The target is a NUDIX domain-containing protein from Clostridia.

Target sequence: MVQVAFYDRAEDSVYKFAVIGAKKDGRWLLCRHGKRNTWECPGGHREAGERIEDTAKRELFEETGAETYVLHPVCAYSCMRNGGEASFGMLYFAQIESLGILPDYEIAEVKCFDELPKEREFWTYPDIQPYLIEKLDSFIEKGLAKE

Starting nanobody, numbered sequentially like the target: QVQLQESGGGLVQAGGSLRLSCAASGNTFSIYIMGWYRQAPGKERELVASILSLGFPDYADSVKGRFTISRDNAKNTVYLQMNSLKPEDTAVYYCAASQNPFVVITPDSEEAYAYWGQGTQVTVSS

Structure prediction before any mutation:
Amino acid sequence: MVQVAFYDRAEDSVYKFAVIGAKKDGRWLLCRHGKRNTWECPGGHREAGERIEDTAKRELFEETGAETYVLHPVCAYSCMRNGGEASFGMLYFAQIESLGILPDYEIAEVKCFDELPKEREFWTYPDIQPYLIEKLDSFIEKGLAKE
Amino acid sequence: QVQLQESGGGLVQAGGSLRLSCAASGNTFSIYIMGWYRQAPGKERELVASILSLGFPDYADSVKGRFTISRDNAKNTVYLQMNSLKPEDTAVYYCAASQNPFVVITPDSEEAYAYWGQGTQVTVSS
Repeated sequence: MVQVAFYDRAEDSVYKFAVIGAKKDGRWLLCRHGKRNTWECPGGHREAGERIEDTAKRELFEETGAETYVLHPVCAYSCMRNGGEASFGMLYFAQIESLGILPDYEIAEVKCFDELPKEREFWTYPDIQPYLIEKLDSFIEKGLAKE
Repeated sequence: QVQLQESGGGLVQAGGSLRLSCAASGNTFSIYIMGWYRQAPGKERELVASILSLGFPDYADSVKGRFTISRDNAKNTVYLQMNSLKPEDTAVYYCAASQNPFVVITPDSEEAYAYWGQGTQVTVSS
């Protein structure tokens, strides 16, 4: 059992990782780890000395090659498996303007999707990432409507 | 204020099929999650299936491969196609909906759903 919860924000020190929902030209930008056949949002764990926004910018570059973009904080979220301790992450939305060459790290492929597959087998984290996408979609809709 | 109305329950022989429907009315904008719960006599109510507004489904282990949840957002309706029914599927089936994006897949997640239908009886005879 996996529980996902959303919060407006938390103290920076609480966040273990950042996840970035990225769009370019109206399409979702996802990445595939070289050792996997599944897709995920760009993201990763905070490194020593980083604020969580630094983590988000670094992971976005490392996992997509993004060069210019607008980054929006969306919310904090927590994940808890089988009643264990919750892990906290910060969710971002990035409007990608330009991509460079994909850096030679762990990600083998970056791809744009008009519609996201719904099958669990598509997603690296099928118990978490669909809920993040739903939250991102709601954030984008509300943000655009207010402007 | 969201109102939920279930339909499609009934009596069916083991191995048979039923299709449940749940229509939402009222202030149905921004419903993130719709789901089906069931309660057998003397048992706690349990999650059967849920579906997110973008169409991502999830299922209890006991029904995987037999039940399919789907959603028609234009009609504000969620469906549960139940195939290969077993006597242990006999229960009152409740539709539930939430505008809260928090999702809990266990029975203690009932608090995440703000709106509930009246229930529809499904009886599977052996």

All structures and binding effects described here come from computation, and none has been measured.

Step 1 changes the binder's Leu52 to Ile and Phe56 to Ile, and the result is a far poorer predicted binder. In the starting design, both residues are in CDR2: Leu52 rests on target Pro130, Tyr131 and Glu134, and Phe56 on target Lys118, Trp123, Pro130 and Ile133. The variant cannot be placed reliably on the target. Ile may fit these surfaces badly, though either edit could be responsible. The starting design remains the template.

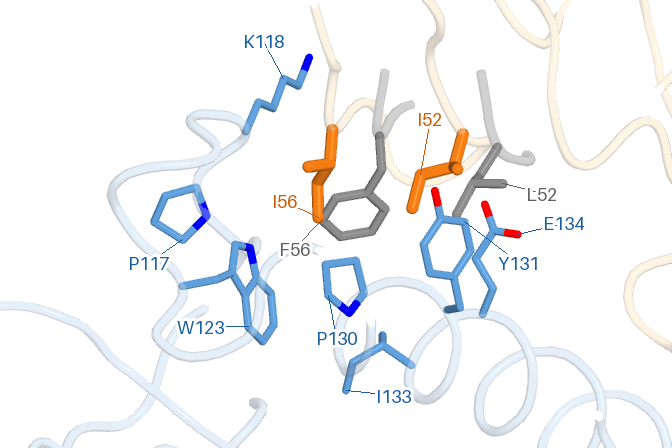
Leu52 to Ile and Phe56 to Ile near target Trp123, Pro130 and Tyr131, with old side chains in gray, new ones in orange and target residues in blue. Throughout, dashed lines are the polar contacts of just the one model drawn; only those that persist from model to model count as bonds in the text.

Step 2, Ser53 to Arg in CDR2, is computed to be favorable. Ser hydrogen-bonds to target Glu134 through both backbone and side chain. Arg keeps the backbone bond and forms salt bridges with Glu134 and Asp137. A long, positive side chain seems well suited to these acidic residues, which lie about a helical turn apart. This design becomes the template.

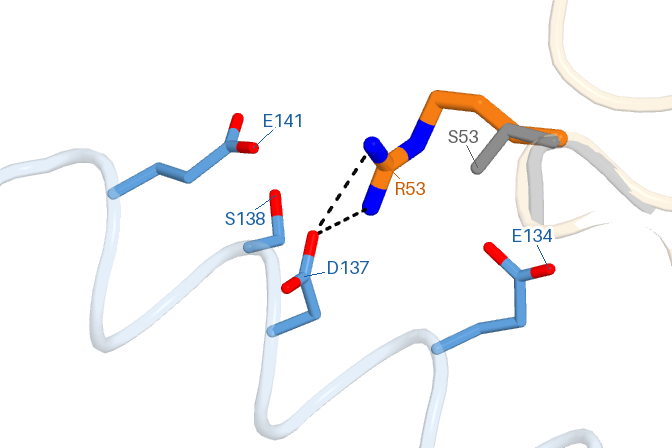
Ser53 to Arg beside target Glu134 and Asp137.

Step 3 pairs Phe56 to Leu with Val104 to Pro and is computed to be strongly unfavorable. In the template, Val104 of CDR3 lies against target Phe6 and Tyr131. No dependable pose emerges for the variant. Leu lacks the broad face of Phe and Pro constrains the backbone, so both are plausible causes. Neither is kept.

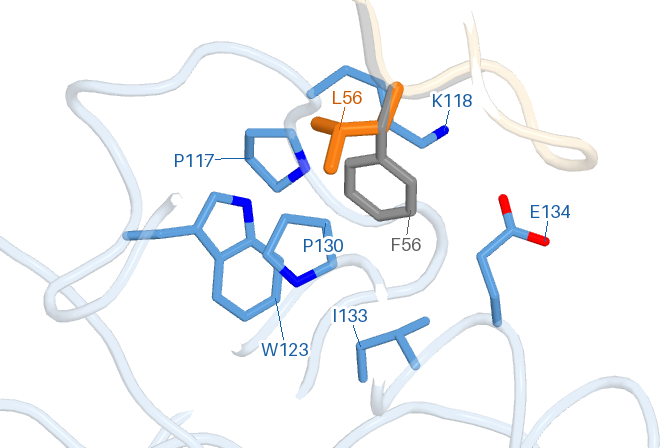
Phe56 to Leu near target Lys118, Trp123 and Ile133, with the variant laid onto the earlier design's pose.

In step 4, Arg53 to Gly and Phe56 to Leu give a much poorer predicted binder. Gly cannot make the salt bridges to target Glu134 and Asp137, and Leu removes the ring that lies on target Trp123 and Pro130. The model finds no convincing placement, and the template stays.

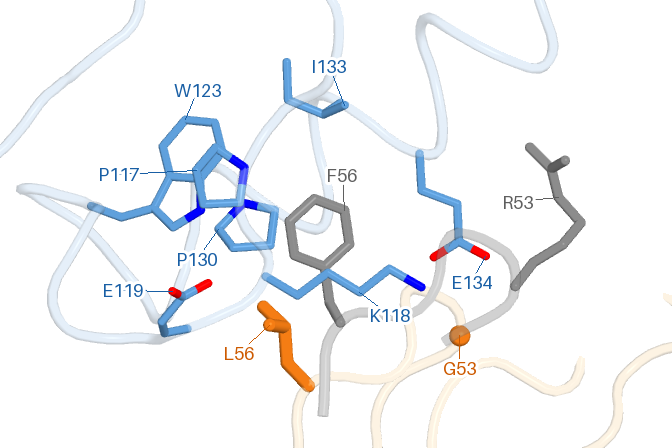
Arg53 to Gly and Phe56 to Leu, with target Lys118, Trp123 and Glu134.

Step 5 changes Gly55 to Ala, which is computed to be unfavorable. Either residue only grazes target Lys118 and Glu134, and binder Val104 even gains a contact with target Ala5, so the contacts don't explain the loss. Perhaps this part of CDR2 needs a backbone shape that Gly adopts more easily. Gly stays.

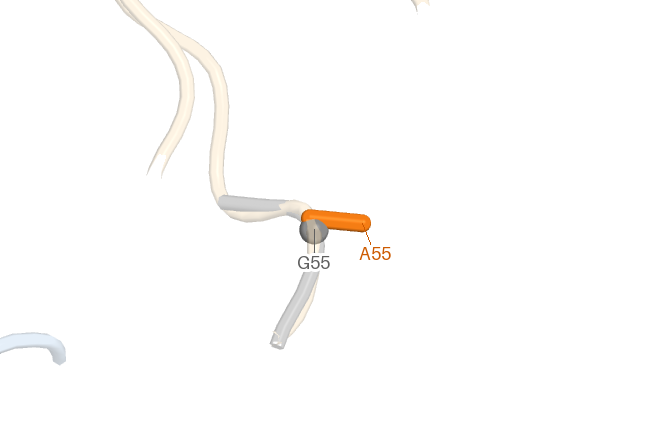
Gly55 to Ala, with no target residue close enough to be drawn.

Step 6 combines Leu54 to Asn with Phe102 to Tyr, and the pair is a far poorer predicted binder. Leu54 of CDR2 lies along target Ile133, Glu134 and Asp137, with a backbone hydrogen bond to Glu134, while Phe102 of CDR3 just brushes target Phe6. The variant has no trustworthy pose. Losing the nonpolar packing of Leu is the likelier cause, but it isn't isolated. Both edits are dropped.

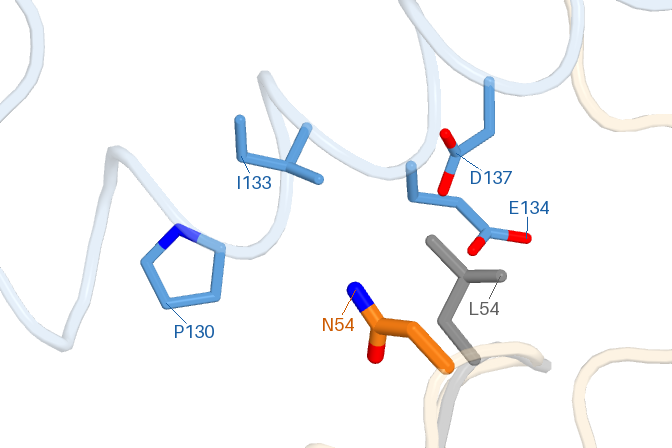
Leu54 to Asn near target Ile133, Glu134 and Asp137.

With Phe29 to Ser and Phe102 to Asn, step 7 yields a better predicted binder. Position 29, in CDR1, has no lasting target contact before or after. At 102, a ring that hardly reaches target Phe6 gives way to an amide that hydrogen-bonds to target Lys135. That bond may account for the gain, although an indirect effect of Ser29 can't be excluded. Both edits enter the template.

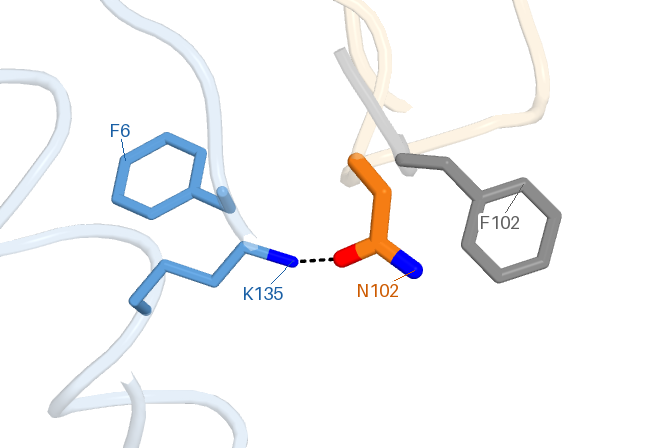
Phe102 to Asn beside target Phe6 and Lys135.

Step 8, Leu54 to Gln with Thr106 to Gly, is computed to be highly unfavorable. The template's Leu54 packs along the target helix, and its backbone bonds to target Lys118 and Glu134. Thr106 in CDR3 touches target Gln3. The variant's placement is too uncertain to read contacts from. A polar amide at 54 again accompanies a large loss, though Gly106 may contribute by loosening the loop. The template is unchanged.

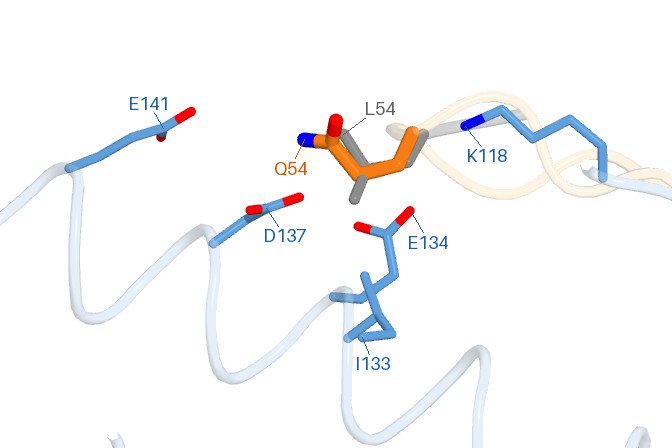
Leu54 to Gln among target Lys118, Ile133, Glu134 and Asp137.

Step 9 makes Ser30 to Gly and Pro101 to Phe, a combination computed to be favorable. Position 30 in CDR1 stays clear of the target. Pro101 in CDR3 only skims target Phe6 and Lys135, whereas Phe settles against Phe6 and Tyr131. This aromatic packing is the probable source of the gain, even as binder Tyr32 loses its contact with target Glu134 and binder Thr106 its contact with target Gln3. Both edits carry forward.

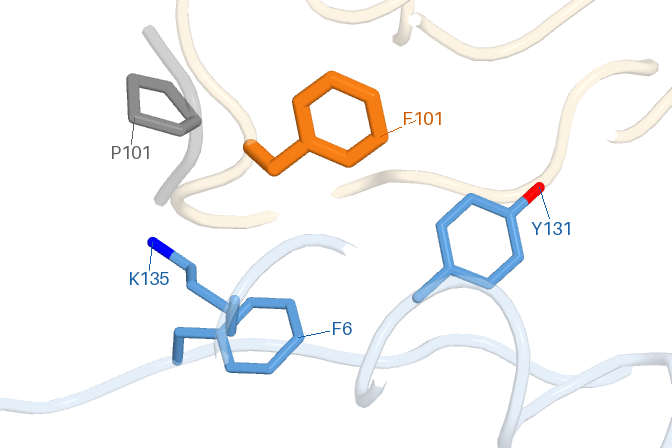
Pro101 to Phe near target Phe6, Tyr131 and Lys135.

A pair of CDR3 edits, Val103 to Pro and Thr106 to Ser, makes step 10 a better predicted binder. Val103 has only glancing contact with the target's N-terminal strand, while Pro sits against Val2 and Ala5 there. Thr106 rests on target Met1 and Val2, and Ser instead makes a backbone-to-backbone hydrogen bond with Met1 and touches Gln3. Binder Asn102 now packs on target Phe6 and bonds to its backbone through the side chain instead of the main chain, and binder Tyr32 reaches target Tyr131. The loop appears to fit the strand better, though the credit can't be divided. This is the new template.

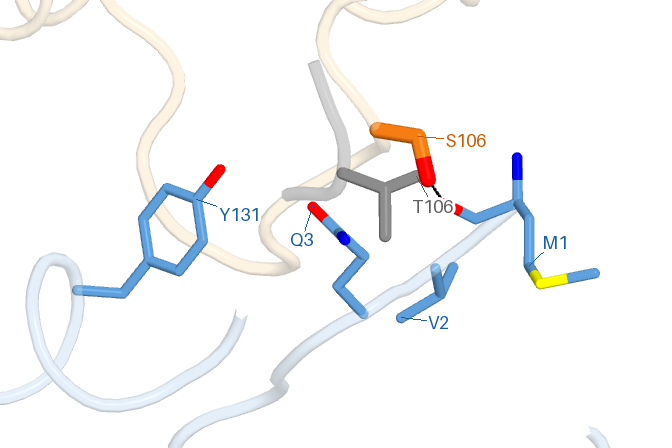
Thr106 to Ser beside target Met1, Val2 and Gln3.

Step 11 tries Phe56 to Tyr and Asn102 to Arg, giving a much poorer predicted binder. Tyr56 touches the same target residues as Phe. Arg102, however, loses the hydrogen bond and packing on target Phe6, and binder Val104 loses its backbone bond and packing with target Val4. The visible damage points toward Arg, without clearing the Tyr hydroxyl. Neither edit is retained.

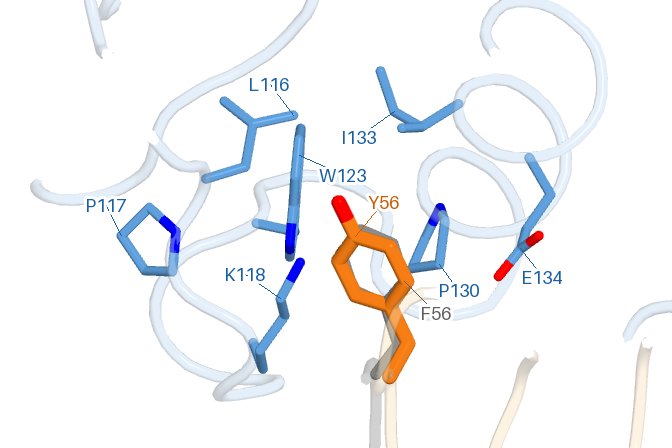
Phe56 to Tyr among target Lys118, Trp123, Pro130 and Ile133.

Phe101 to Tyr, in step 12, is computed to be strongly unfavorable. The template's Phe contacts target Phe6, Tyr131, Glu134 and Lys135. Tyr keeps the first two and adds a hydrogen bond to the backbone of target Val4, but binder Asn102 loses its hold on Phe6 and binder Val104 stops packing on Val4. Accommodating the hydroxyl seems to shift the loop, costing more than the new bond returns. Phe stays.

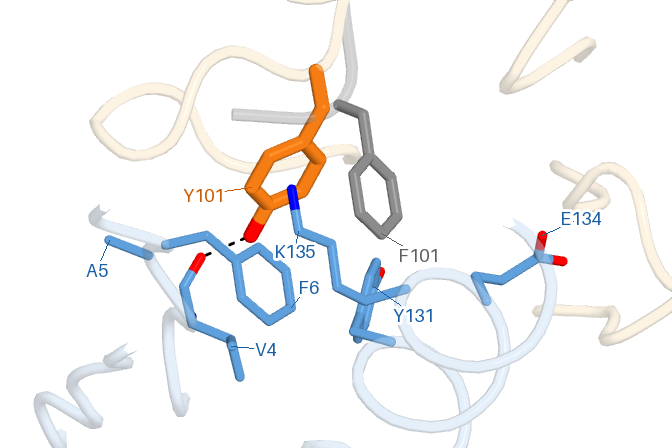
Phe101 to Tyr near target Val4, Phe6 and Tyr131.

Step 13 changes Phe101 to Pro and Asn102 to Phe, and the outcome is a far poorer predicted binder. Pro101 makes no stable contact. Phe102 lies on target Phe6 and Lys135 but lacks the hydrogen bond of Asn and doesn't reach target Tyr131. A ring at 102 apparently cannot stand in for the Phe101 and Asn102 pair, which the template keeps.

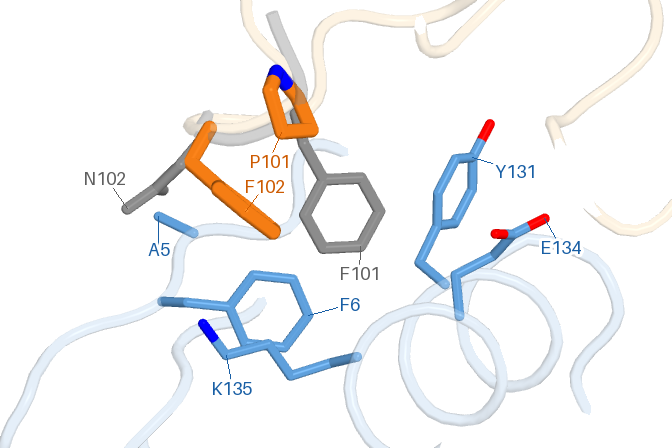
Phe101 to Pro and Asn102 to Phe near target Phe6, Tyr131 and Lys135.

In step 14, Val104 to Asp is computed to be very unfavorable. Val makes backbone-to-backbone hydrogen bonds with target Gln3 and Val4 and packs on Val4 and Tyr131. Asp holds none of these contacts, and binder Phe101 and Asn102 lose some of theirs. A carboxylate is probably costly to bury here, and Asp also favors strand geometry less than Val does. The edit is discarded.

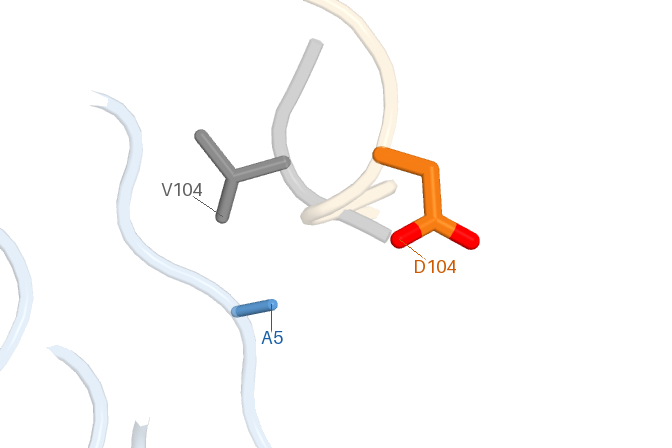
Val104 to Asp near target Ala5, with the old binder laid onto the new pose.

Step 15 brings Tyr32 to His together with Asn102 to Pro and produces a poorer predicted binder. Tyr32 of CDR1 leans on target Tyr131, while the smaller His merely grazes target Glu134. Pro102 gives up the bond and packing at target Phe6. Binder Arg53 also trades its salt bridge with target Glu134 for one with Glu141. Either edit could explain the decline, and the template stands.

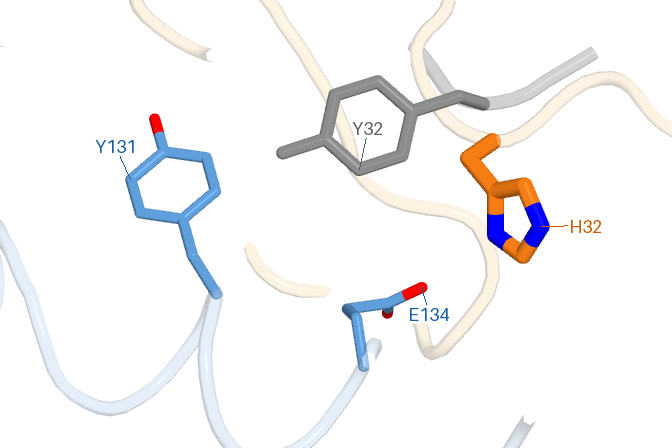
Tyr32 to His near target Tyr131 and Glu134.

Step 16, Phe56 to Ile with Val104 to Leu, is computed to be strongly unfavorable. The edits affect both the CDR2 ring on target Trp123 and the CDR3 residue paired with the target's strand, and no reliable pose results. Every variant with Ile or Leu at 56 has behaved this way, suggesting that the ring matters, though each carries a second edit. Both are set aside.

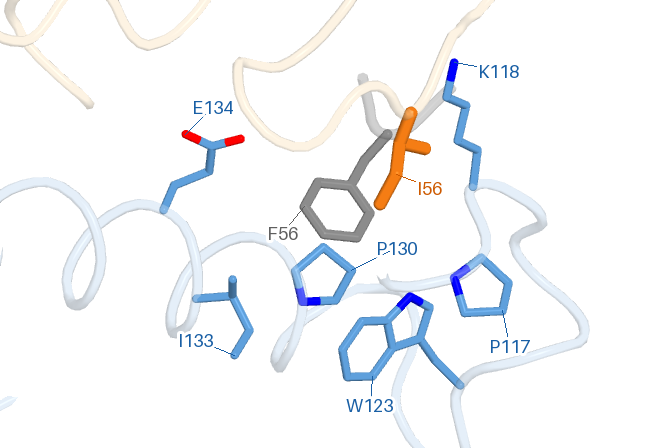
Phe56 to Ile near target Lys118, Trp123, Pro130 and Ile133.

Step 17 changes Ser106 to Pro, giving a much poorer predicted binder. The backbone bond to target Met1 disappears, and Pro scarcely reaches target Gln3. Binder Pro103 picks up contacts, but binder Asn102 leaves target Phe6 and binder Tyr32 leaves target Tyr131. Pro has no backbone NH and a rigid ring, which likely disturbs pairing with the strand. Ser stays.

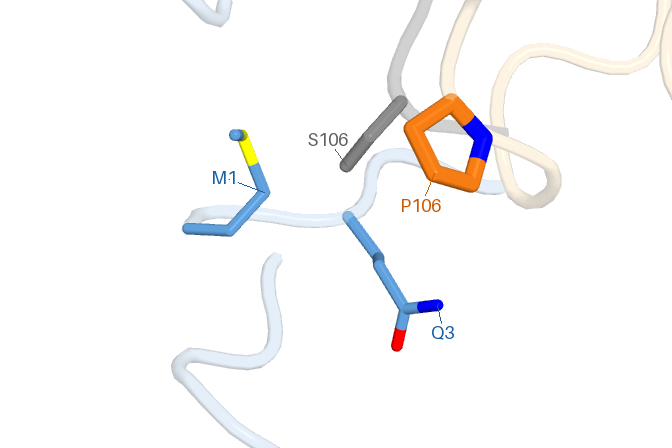
Ser106 to Pro beside target Met1 and Gln3.

The best design is the template from step 10, a far better predicted binder than the start, with a confidently modelled interface. It carries Phe29 to Ser, Ser30 to Gly, Ser53 to Arg, Pro101 to Phe, Phe102 to Asn, Val103 to Pro and Thr106 to Ser.

Final sequence: QVQLQESGGGLVQAGGSLRLSCAASGNTSGIYIMGWYRQAPGKERELVASILRLGFPDYADSVKGRFTISRDNAKNTVYLQMNSLKPEDTAVYYCAASQNFNPVISPDSEEAYAYWGQGTQVTVSS

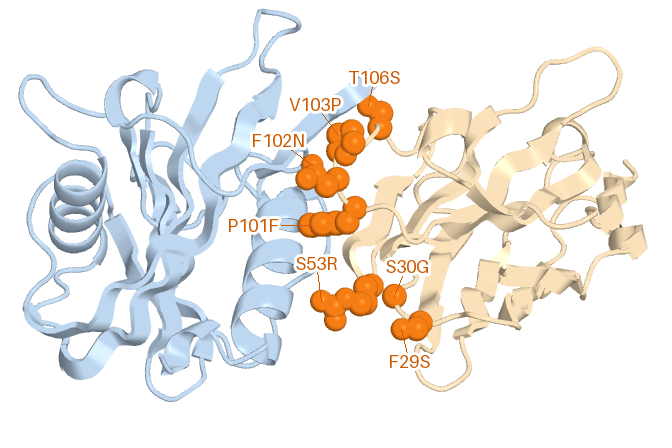
The whole final complex, with the target in pale blue, the binder in pale orange and side chains that differ from the start as orange spheres.

Against this target, the predictions favor a CDR2 that covers the helix running through Pro130 to Asp137. That means Arg at binder position 53 for target Glu134 and Asp137, Leu at 52 and 54 for packing, Gly at 55, and Phe at 56 against target Lys118, Trp123, Pro130 and Ile133. Binder Asp58 adds a salt bridge to target Arg120, though no step tests it.

In CDR3, they favor Phe101 against target Phe6 and Tyr131, a small hydrogen-bonding Asn102, and a Pro103, Val104 and Ser106 segment that follows the target's N-terminal strand, with backbone bonds from 104 and 106. Binder Tyr32 supplies further packing on target Tyr131.

The clearest things to avoid, each computed to be unfavorable alone, are Ala at 55, Tyr at 101, Asp at 104 and Pro at 106. Paired edits also argue, less conclusively, against polar amides at 54, aliphatic side chains at 56, and Arg, Pro or aromatic rings at 102.